A phenylalanine on one of the target's helices, just ahead of a loop that alternates acidic and small or hydrophobic residues, is the landmark of this site. The target is the bacterial regulator of ribonuclease activity B, and the binder is a helical minibinder of 86 residues. Every structure here is computed, and each mutation's effect is deduced from the modelled complex, never measured.

Target sequence: MSIERLLKAQQEETRDIVQSLLDDGSDPDAEYMIEHHFSSTNFDRLEKAAVDAFKLGFEVTDAEELELDDGSVILCFDAIANHALDVDLIDKACEQLINLAAKQKVDYDGWGTYFMGDDEDFDDEDDDEDYDKDGFPIERH

Starting binder: SRRIRELLRRLLRELNRRFTEEGAENFDVERNREILDRIRRIAEERGLISEEEWERFIEALRSGDADERYRHMFRFLTELGERLRR

A model of the two together, with the target as the first chain:
């Protein structure tokens, strides 16, 4: 699929995502964490894409392994931008990042956002008394 | 504990944010000493990074060119993230 077709398809998807968020009551003028997803089976290529995303001014997450439904493993990271829910800003970022993915031969897998707070469902809740809020051990007598 | 791992994740994310905002060419280890010291203490105490690995990372941030700094930051975040998930 040509880059032009990918860009057009992504622009259509972006408008669908934004409309869905607006329909669910999102404030378009609030600041959102816009996460652009990248993947590859090749870590060297993924690293080069991550470096290029850094250079464009995106925050770049650590890479993680994702197991696909067929049991194969792919490597992923996100390029993050924080801004209003603005189609023009998102379209501009998608164009940059789709071209970046083509250059480095990795996949651009679209974008998403997570608006509400982090609900951390950890399996253990009872151990904070031994550390202060900065993570240092508390001395006991 | 799992709370200490969560704190380390938050510190690494904040480091990443600062590095991104300052840019590799302008990132100053001494200006960011406080957060780097907190990360080092927790990561070394938990056995997640060796003194040698830490010193290589810091040396890259001090004297590497921009590409080397970006690459070493991405590798550092990825390696610690992976070790935190074990």
């Amino acid at each position: 699929m040509s880059i032009e077709r990918l860009l057009k398809a992504q622009q259509e998807e972006t408008r669908d995502i934004v409309q869905s968020l607006l329909d669910d009551g999102s404030d378009p003028d609030a600041e959102y964490m816009i996460e652009h997803h990248f993947s590859s089976t090749n870590f060297d290529r993924l690293e080069k894409a991550a470096v290029d995303a850094f250079k464009l001014g995106f925050e770049v997450t650590d890479a993680e392994e994702l197991e696909l439904d067929d049991g194969s493993v792919i490597l992923c990271f996100d390029a993050i931008a924080n801004h209003a829910l603005d189609v023009d800003l998102i379209d501009k970022a998608c164009e940059q990042l789709i071209n970046l993915a083509a250059k480095q031969k990795v996949d651009y897998d679209g974008w998403g956002t997570y608006f509400m707070g982090d609900d951390e469902d950890f399996d253990d809740e009872d151990d904070d008394e031994d550390y202060d809020k900065d993570g240092f051990p508390i001395e006991r007598h | 504990s799992r709370r200490i791992r969560e704190l380390l994740r938050r510190l690494l994310r904040e480091l990443n944010r600062r590095f991104t905002e300052e840019g590799a060419e302008n990132f100053d280890v001494e200006r960011n000493r406080e957060i780097l010291d907190r990360i080092r203490r927790i990561a070394e105490e938990r056995g997640l990074i060796s003194e040698e690995e830490w010193e290589r990372f810091i040396e890259a941030l001090r004297s590497g060119d921009a590409d080397e700094r970006y690459r070493h930051m991405f590798r550092f975040l990825t390696e610690l993230g992976e070790r935190l998930r074990r």

All mutations are in the binder. Each candidate is built from and compared with the template, the best design so far, which is initially the starting binder.

True or false: a candidate with p.Arg13Phe, p.Arg38Thr and p.Arg71Gln is predicted to bind less tightly than the template.

Prediction: True, far less tightly, and it cannot be placed reliably on the target. In the template, Arg13 grazes target Glu59, Arg38 in helix 2 forms a salt bridge with target Asp134, and Arg71 in helix 4 lies against target Glu47. Removing three positive charges near acidic partners may be costly, but their effects cannot be separated.

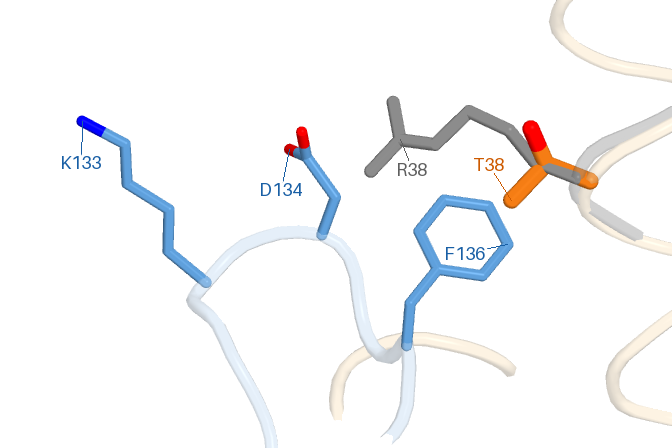
p.Arg38Thr overlaid on the template pose by target Lys133, Asp134 and Phe136, with the old side chain gray, the new one orange and target residues blue. In every panel, a dashed line is a polar contact in that particular model; only those that persist from model to model count as bonds in the text.

In short, what is the expected effect on binding of p.Ile4Val, p.Asp67Ser and p.Phe74Val?

Prediction: Binding is expected to diminish sharply, with no dependable pose. Ile4 rests on target Tyr131, and Asp67 pairs with target Lys55. Phe74, in helix 4, nestles among target Phe43, Glu47, Ala50, Val60, Ala63 and Phe77. Valine probably underfills that largely hydrophobic space, although serine also gives up a salt bridge.

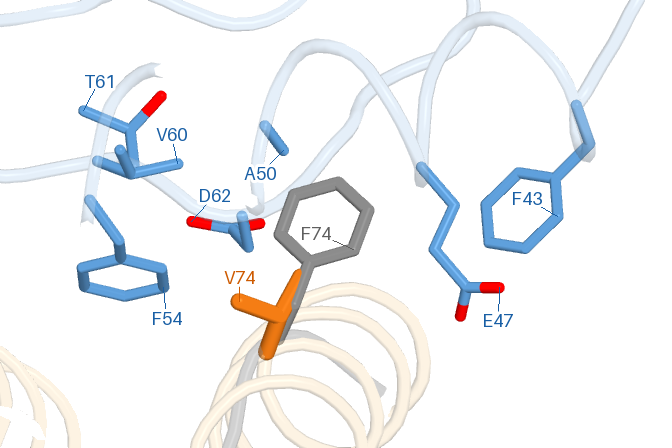
p.Phe74Val overlaid on the template pose among target Phe43, Glu47, Ala50, Phe54 and Val60.

Assume p.Leu7Glu, p.Ala24Gly and p.Thr78Asn are introduced. Is binding predicted to drop?

Prediction: Yes, steeply, leaving the pose uncertain. Leu7 only brushes target Gly135, and Ala24 sits in a loop without a lasting contact. Thr78, in helix 4, rests on target Ala63 and hydrogen bonds to its backbone. Asparagine has a different reach and lacks threonine's methyl group, making it a plausible suspect.

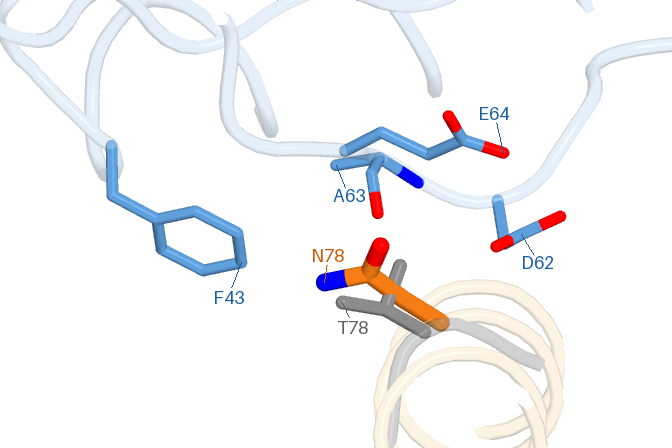
p.Thr78Asn overlaid on the template pose by target Phe43, Asp62, Ala63 and Glu64.

With p.Leu7Arg, p.Glu45Met and p.Arg46Leu, is the binder expected to hold onto the target as well as before?

Prediction: No, it holds on far less well, and its position is unresolved. Apart from Leu7 skimming target Gly135, these residues keep no contact with the target, so the contacts do not explain the loss. Replacing two charged residues with hydrophobic ones might disturb helix 2.

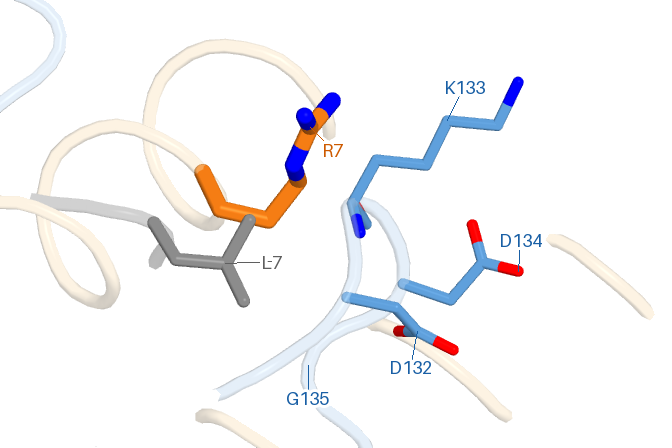
p.Leu7Arg beside target Asp132, Lys133, Asp134 and Gly135.

Could you say whether the modelled binder attaches better after p.Arg10Glu, p.Arg71Asn and p.Leu77Glu?

Prediction: No, it attaches much less well, without a trustworthy pose. Arg10 has no regular partner, Arg71 meets target Glu47, and Leu77 in helix 4 lies against target Asp62. A glutamate at 77 would bring two negative charges together, so repulsion is one possible cause.

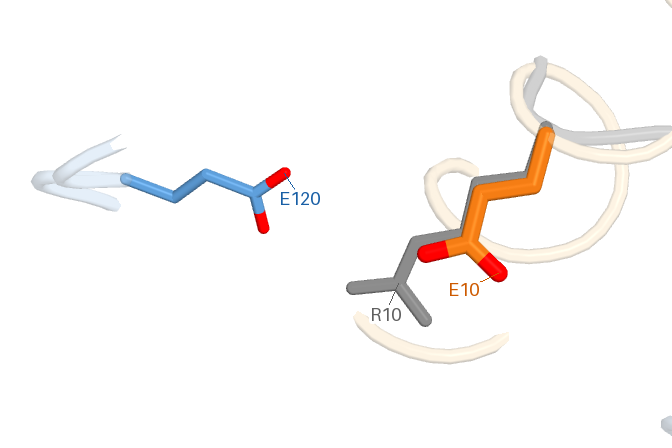
p.Arg10Glu overlaid on the template pose near target Glu120.

True or false: p.Glu45Asp with p.Arg56Glu gives weaker predicted binding than the template.

Prediction: True, much weaker, and the complex is poorly defined. Neither Glu45 in helix 2 nor Arg56 in helix 3 consistently reaches the target, so the contacts offer no explanation. Aspartate favors helices less than glutamate does, and the charge reversal could upset interactions within the binder.

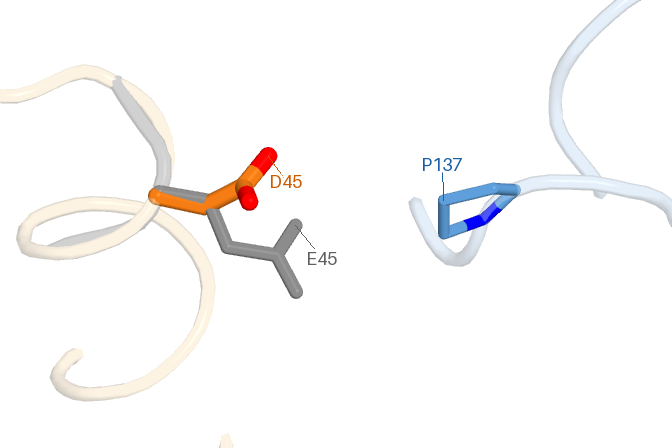
p.Glu45Asp overlaid on the template pose near target Pro137.

What effect are p.Arg2Gln and p.Asp67Glu expected to have on binding?

Prediction: They are expected to diminish it greatly, and no reliable pose emerges. Arg2 lightly contacts target Asp123 and Asp127, while Asp67 in helix 4 forms the salt bridge with target Lys55. Glutamate keeps the charge but is one carbon longer, which may spoil the geometry. Losing the arginine could also contribute.

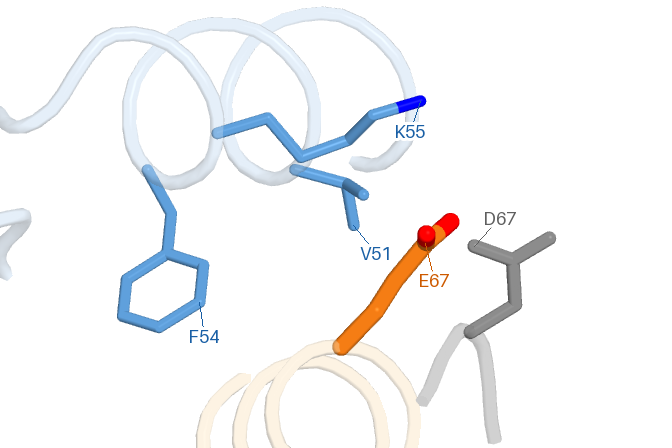
p.Asp67Glu beside target Val51, Phe54 and Lys55.

Suppose the binder receives p.Thr20Gly, p.Arg46Leu and p.Arg85Tyr. Does predicted binding fall?

Prediction: Yes, it falls a long way, with the placement left in doubt. Thr20 skims target Phe54 and the Gly57 to Glu59 loop, and Arg46 has no persistent contact. Arg85, late in helix 4, forms salt bridges with target Asp62 and Glu64 and hydrogen bonds to the backbone of target Ala63. Neutral tyrosine cannot supply those charge pairs, and glycine may also loosen helix 1.

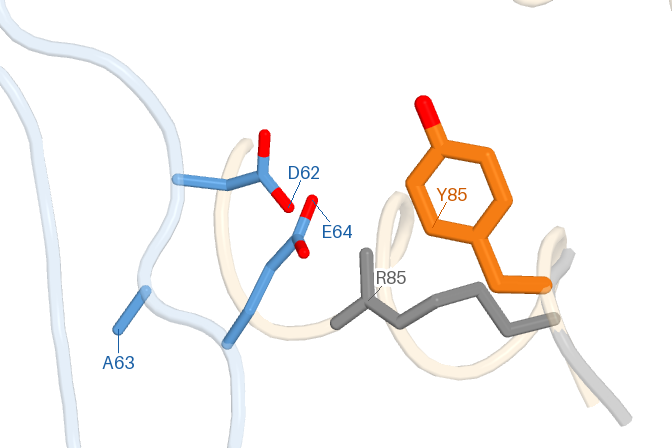
p.Arg85Tyr overlaid on the template pose by target Asp62, Ala63 and Glu64.

Does a candidate with p.Leu48Asp and p.Arg71Ala keep its modelled hold on the target?

Prediction: Yes, and it holds on better, so it becomes the template with both mutations. Loop position 48 stays out of contact before and after. Ala71 lies against target Glu47 as Arg71 does, so that contact needs no positive charge. A compact, helix-favoring alanine may seat helix 4 more easily, though the gain could come from Asp48. The earlier glutamine and asparagine at 71 come with other mutations and cannot settle this.

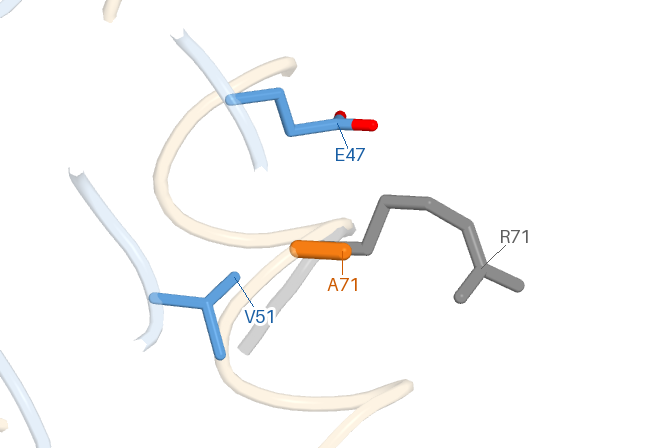
p.Arg71Ala beside target Glu47 and Val51.

Is the binder predicted to attach better after p.Arg2Gln and p.Asn16Arg?

Prediction: No, it attaches far less well, and its pose is unreliable. In this template Arg2 forms a salt bridge with target Asp123, and Asn16 in helix 1 hydrogen bonds to the backbone of target Val60. Arginine may be too long to replace that short amide. However, p.Arg2Gln now appears in two weaker candidates, so the cause remains open.

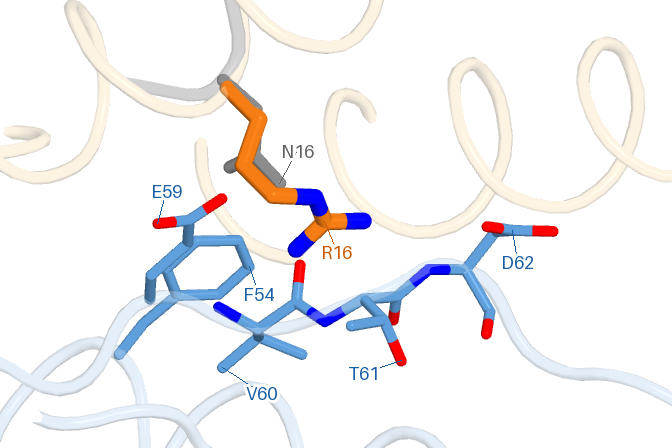
p.Asn16Arg overlaid on the template pose by target Phe54, Glu59, Val60 and Asp62.

True or false: the candidate carrying p.Arg69Lys and p.Leu80Ile is expected to bind less tightly than the template.

Prediction: False; it binds more tightly, and both mutations enter the template. These conservative swaps lie in helix 4, and neither position has a lasting target contact before or after. The contacts leave the gain unexplained, though an adjustment in how the helix sits within the binder is conceivable.

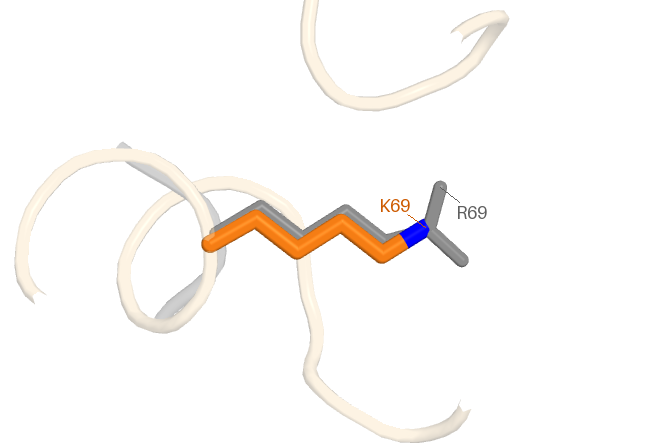
p.Arg69Lys, with no target residue near enough to draw.

Briefly, how are p.Arg2Glu, p.Phe19Tyr and p.Arg83Glu expected to affect binding?

Prediction: They are expected to enhance it, and all three carry forward. Arg2 by now has no regular target contact, nor does Arg83, and neither glutamate gains one. In helix 1, Phe19 rests against target Phe54, whereas Tyr19 only grazes it. Elsewhere, Asp67 picks up target Val51, while Arg3 and Ile4 let go of target Tyr131 and Phe136, respectively. The charge reversals might help balance the binder's arginine-rich surface, but no mutation can be credited alone.

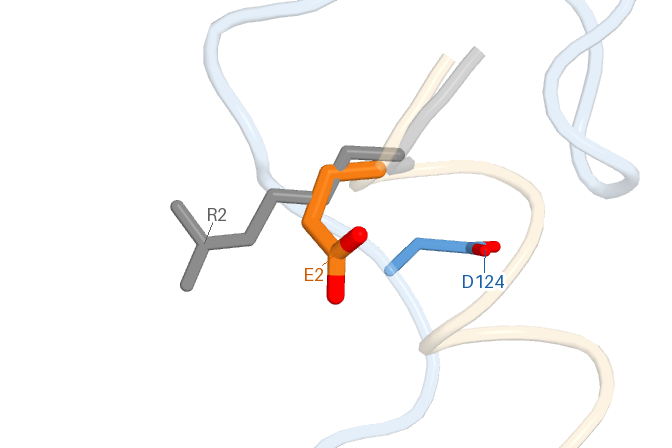
p.Arg2Glu near target Asp124.

Assume p.Arg41Gln and p.Phe74Leu are made. Is binding predicted to drop?

Prediction: Yes, heavily, and no convincing pose remains. Arg41 in helix 2 pairs with target Asp134 and leans on target Phe136. Phe74 occupies its usual hollow, now also contacting target Asp62. Leucine, like valine earlier, is hydrophobic but lacks the broad ring, suggesting that shape and size matter here. The removal of Arg41's charge may share the blame.

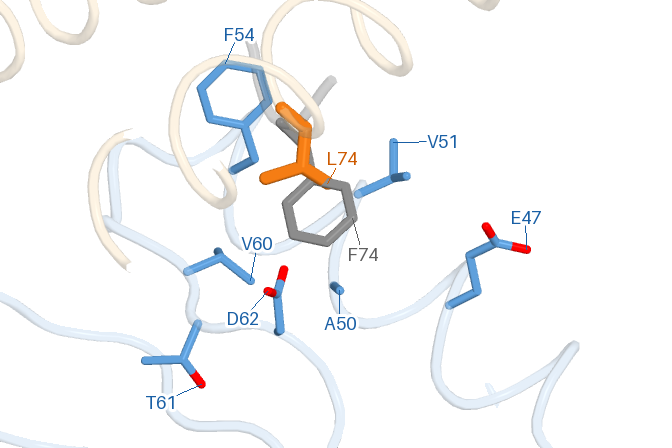
p.Phe74Leu among target Glu47, Ala50, Val51, Phe54 and Val60.

Is the binder expected to hold on just as well with p.Tyr70Arg and p.Thr78Asn?

Prediction: No, its hold is far weaker and its placement unclear. Tyr70 in helix 4 covers target Val51, Phe54 and Lys55. Arginine would trade an aromatic ring for a positive charge beside that lysine, probably a poor match. Asn78 again puts the hydrogen bond to the backbone of target Ala63 at risk, so either mutation could be responsible.

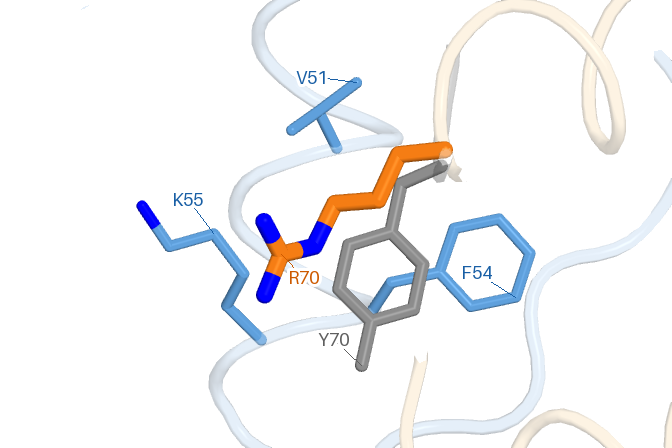
p.Tyr70Arg overlaid on the template pose by target Val51, Phe54 and Lys55.

Could you say whether predicted attachment improves after p.Leu7Glu and p.Tyr19Phe?

Prediction: Yes, the binder attaches better, and this candidate becomes the template. Leu7 brushes target Lys133, Asp134 and Gly135, whereas Glu7 keeps no contact. The restored Phe19 settles against target Phe54 again, and Asp67 loses its contact with target Val51. Closer aromatic contact may help, which would suggest that the earlier gain with Tyr19 comes from its companion mutations. Glu7 is tolerated here, so its presence alone need not explain the earlier loss with p.Ala24Gly and p.Thr78Asn.

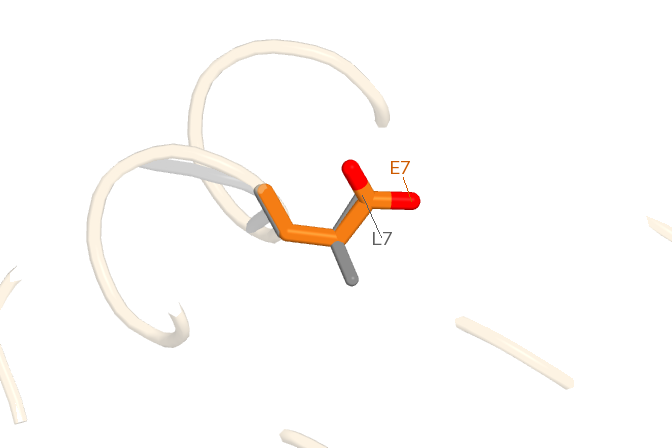
p.Leu7Glu, with the old binder overlaid on the new pose and no target residue near enough to draw.

True or false: p.Ala71Gln with p.Arg75Asp makes predicted binding weaker than the template's.

Prediction: True, far weaker, with no well-defined pose. Ala71 sits against target Glu47, and Arg75, one helical turn along, forms a salt bridge with that glutamate while resting on target Phe43. Aspartate would probably turn the attraction into repulsion, and glutamine may add crowding.

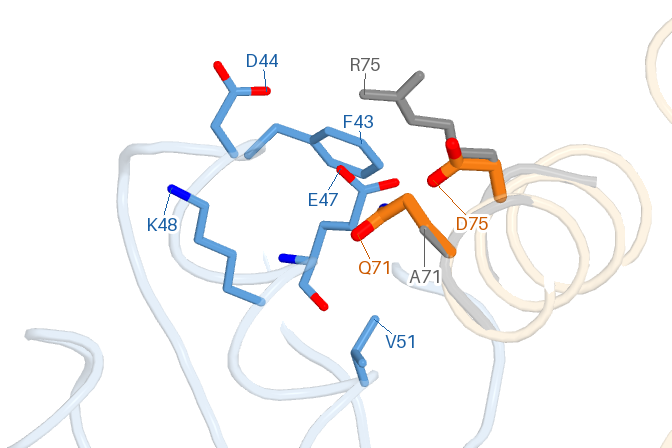
p.Arg75Asp and p.Ala71Gln overlaid on the template pose by target Phe43, Asp44, Glu47, Lys48 and Val51.

The best design overall is the template reached with p.Leu7Glu and p.Tyr19Phe. Its predicted binding is far better than the starting binder's, and its interface is modelled with confidence. It differs from the start by p.Arg2Glu, p.Leu7Glu, p.Leu48Asp, p.Arg69Lys, p.Arg71Ala, p.Leu80Ile and p.Arg83Glu, of which only position 71 contacts the target.

Final binder: SERIREELRRLLRELNRRFTEEGAENFDVERNREILDRIRRIAEERGDISEEEWERFIEALRSGDADEKYAHMFRFLTEIGEELRR

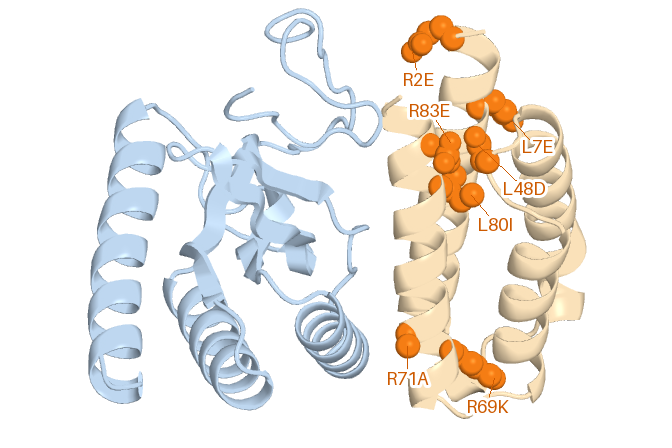
The final complex, with the target pale blue, the binder pale orange and side chains that differ from the start as orange spheres.

The predictions favor a binder whose helix 4 carries the interface with aromatic side chains: Phe74 in the hollow lined by target Phe43, Ala50, Val60 and Phe77, and Tyr70 across target Val51, Phe54 and Lys55. Around these they favor complementary charges, with Asp67 facing target Lys55, Arg75 facing target Glu47, and Arg85 facing target Asp62 and Glu64. Small Ala71 fits beside target Glu47, and neutral Leu77 beside target Asp62. Short polar side chains, Asn16 and Thr78, reach the backbone of target Val60 and Ala63, while Phe19 meets target Phe54 and Thr20 meets target Glu59. The starting contacts with the target's acidic tail are absent from the final interface and appear dispensable.

The predictions disfavor shrinking Phe74, placing like charges opposite each other, removing the central salt bridges and lengthening the short polar anchors. Mutations away from the interface accompany both gains and large losses, so they cannot be assumed harmless. Because every candidate combines mutations, each preference for a single position remains an inference.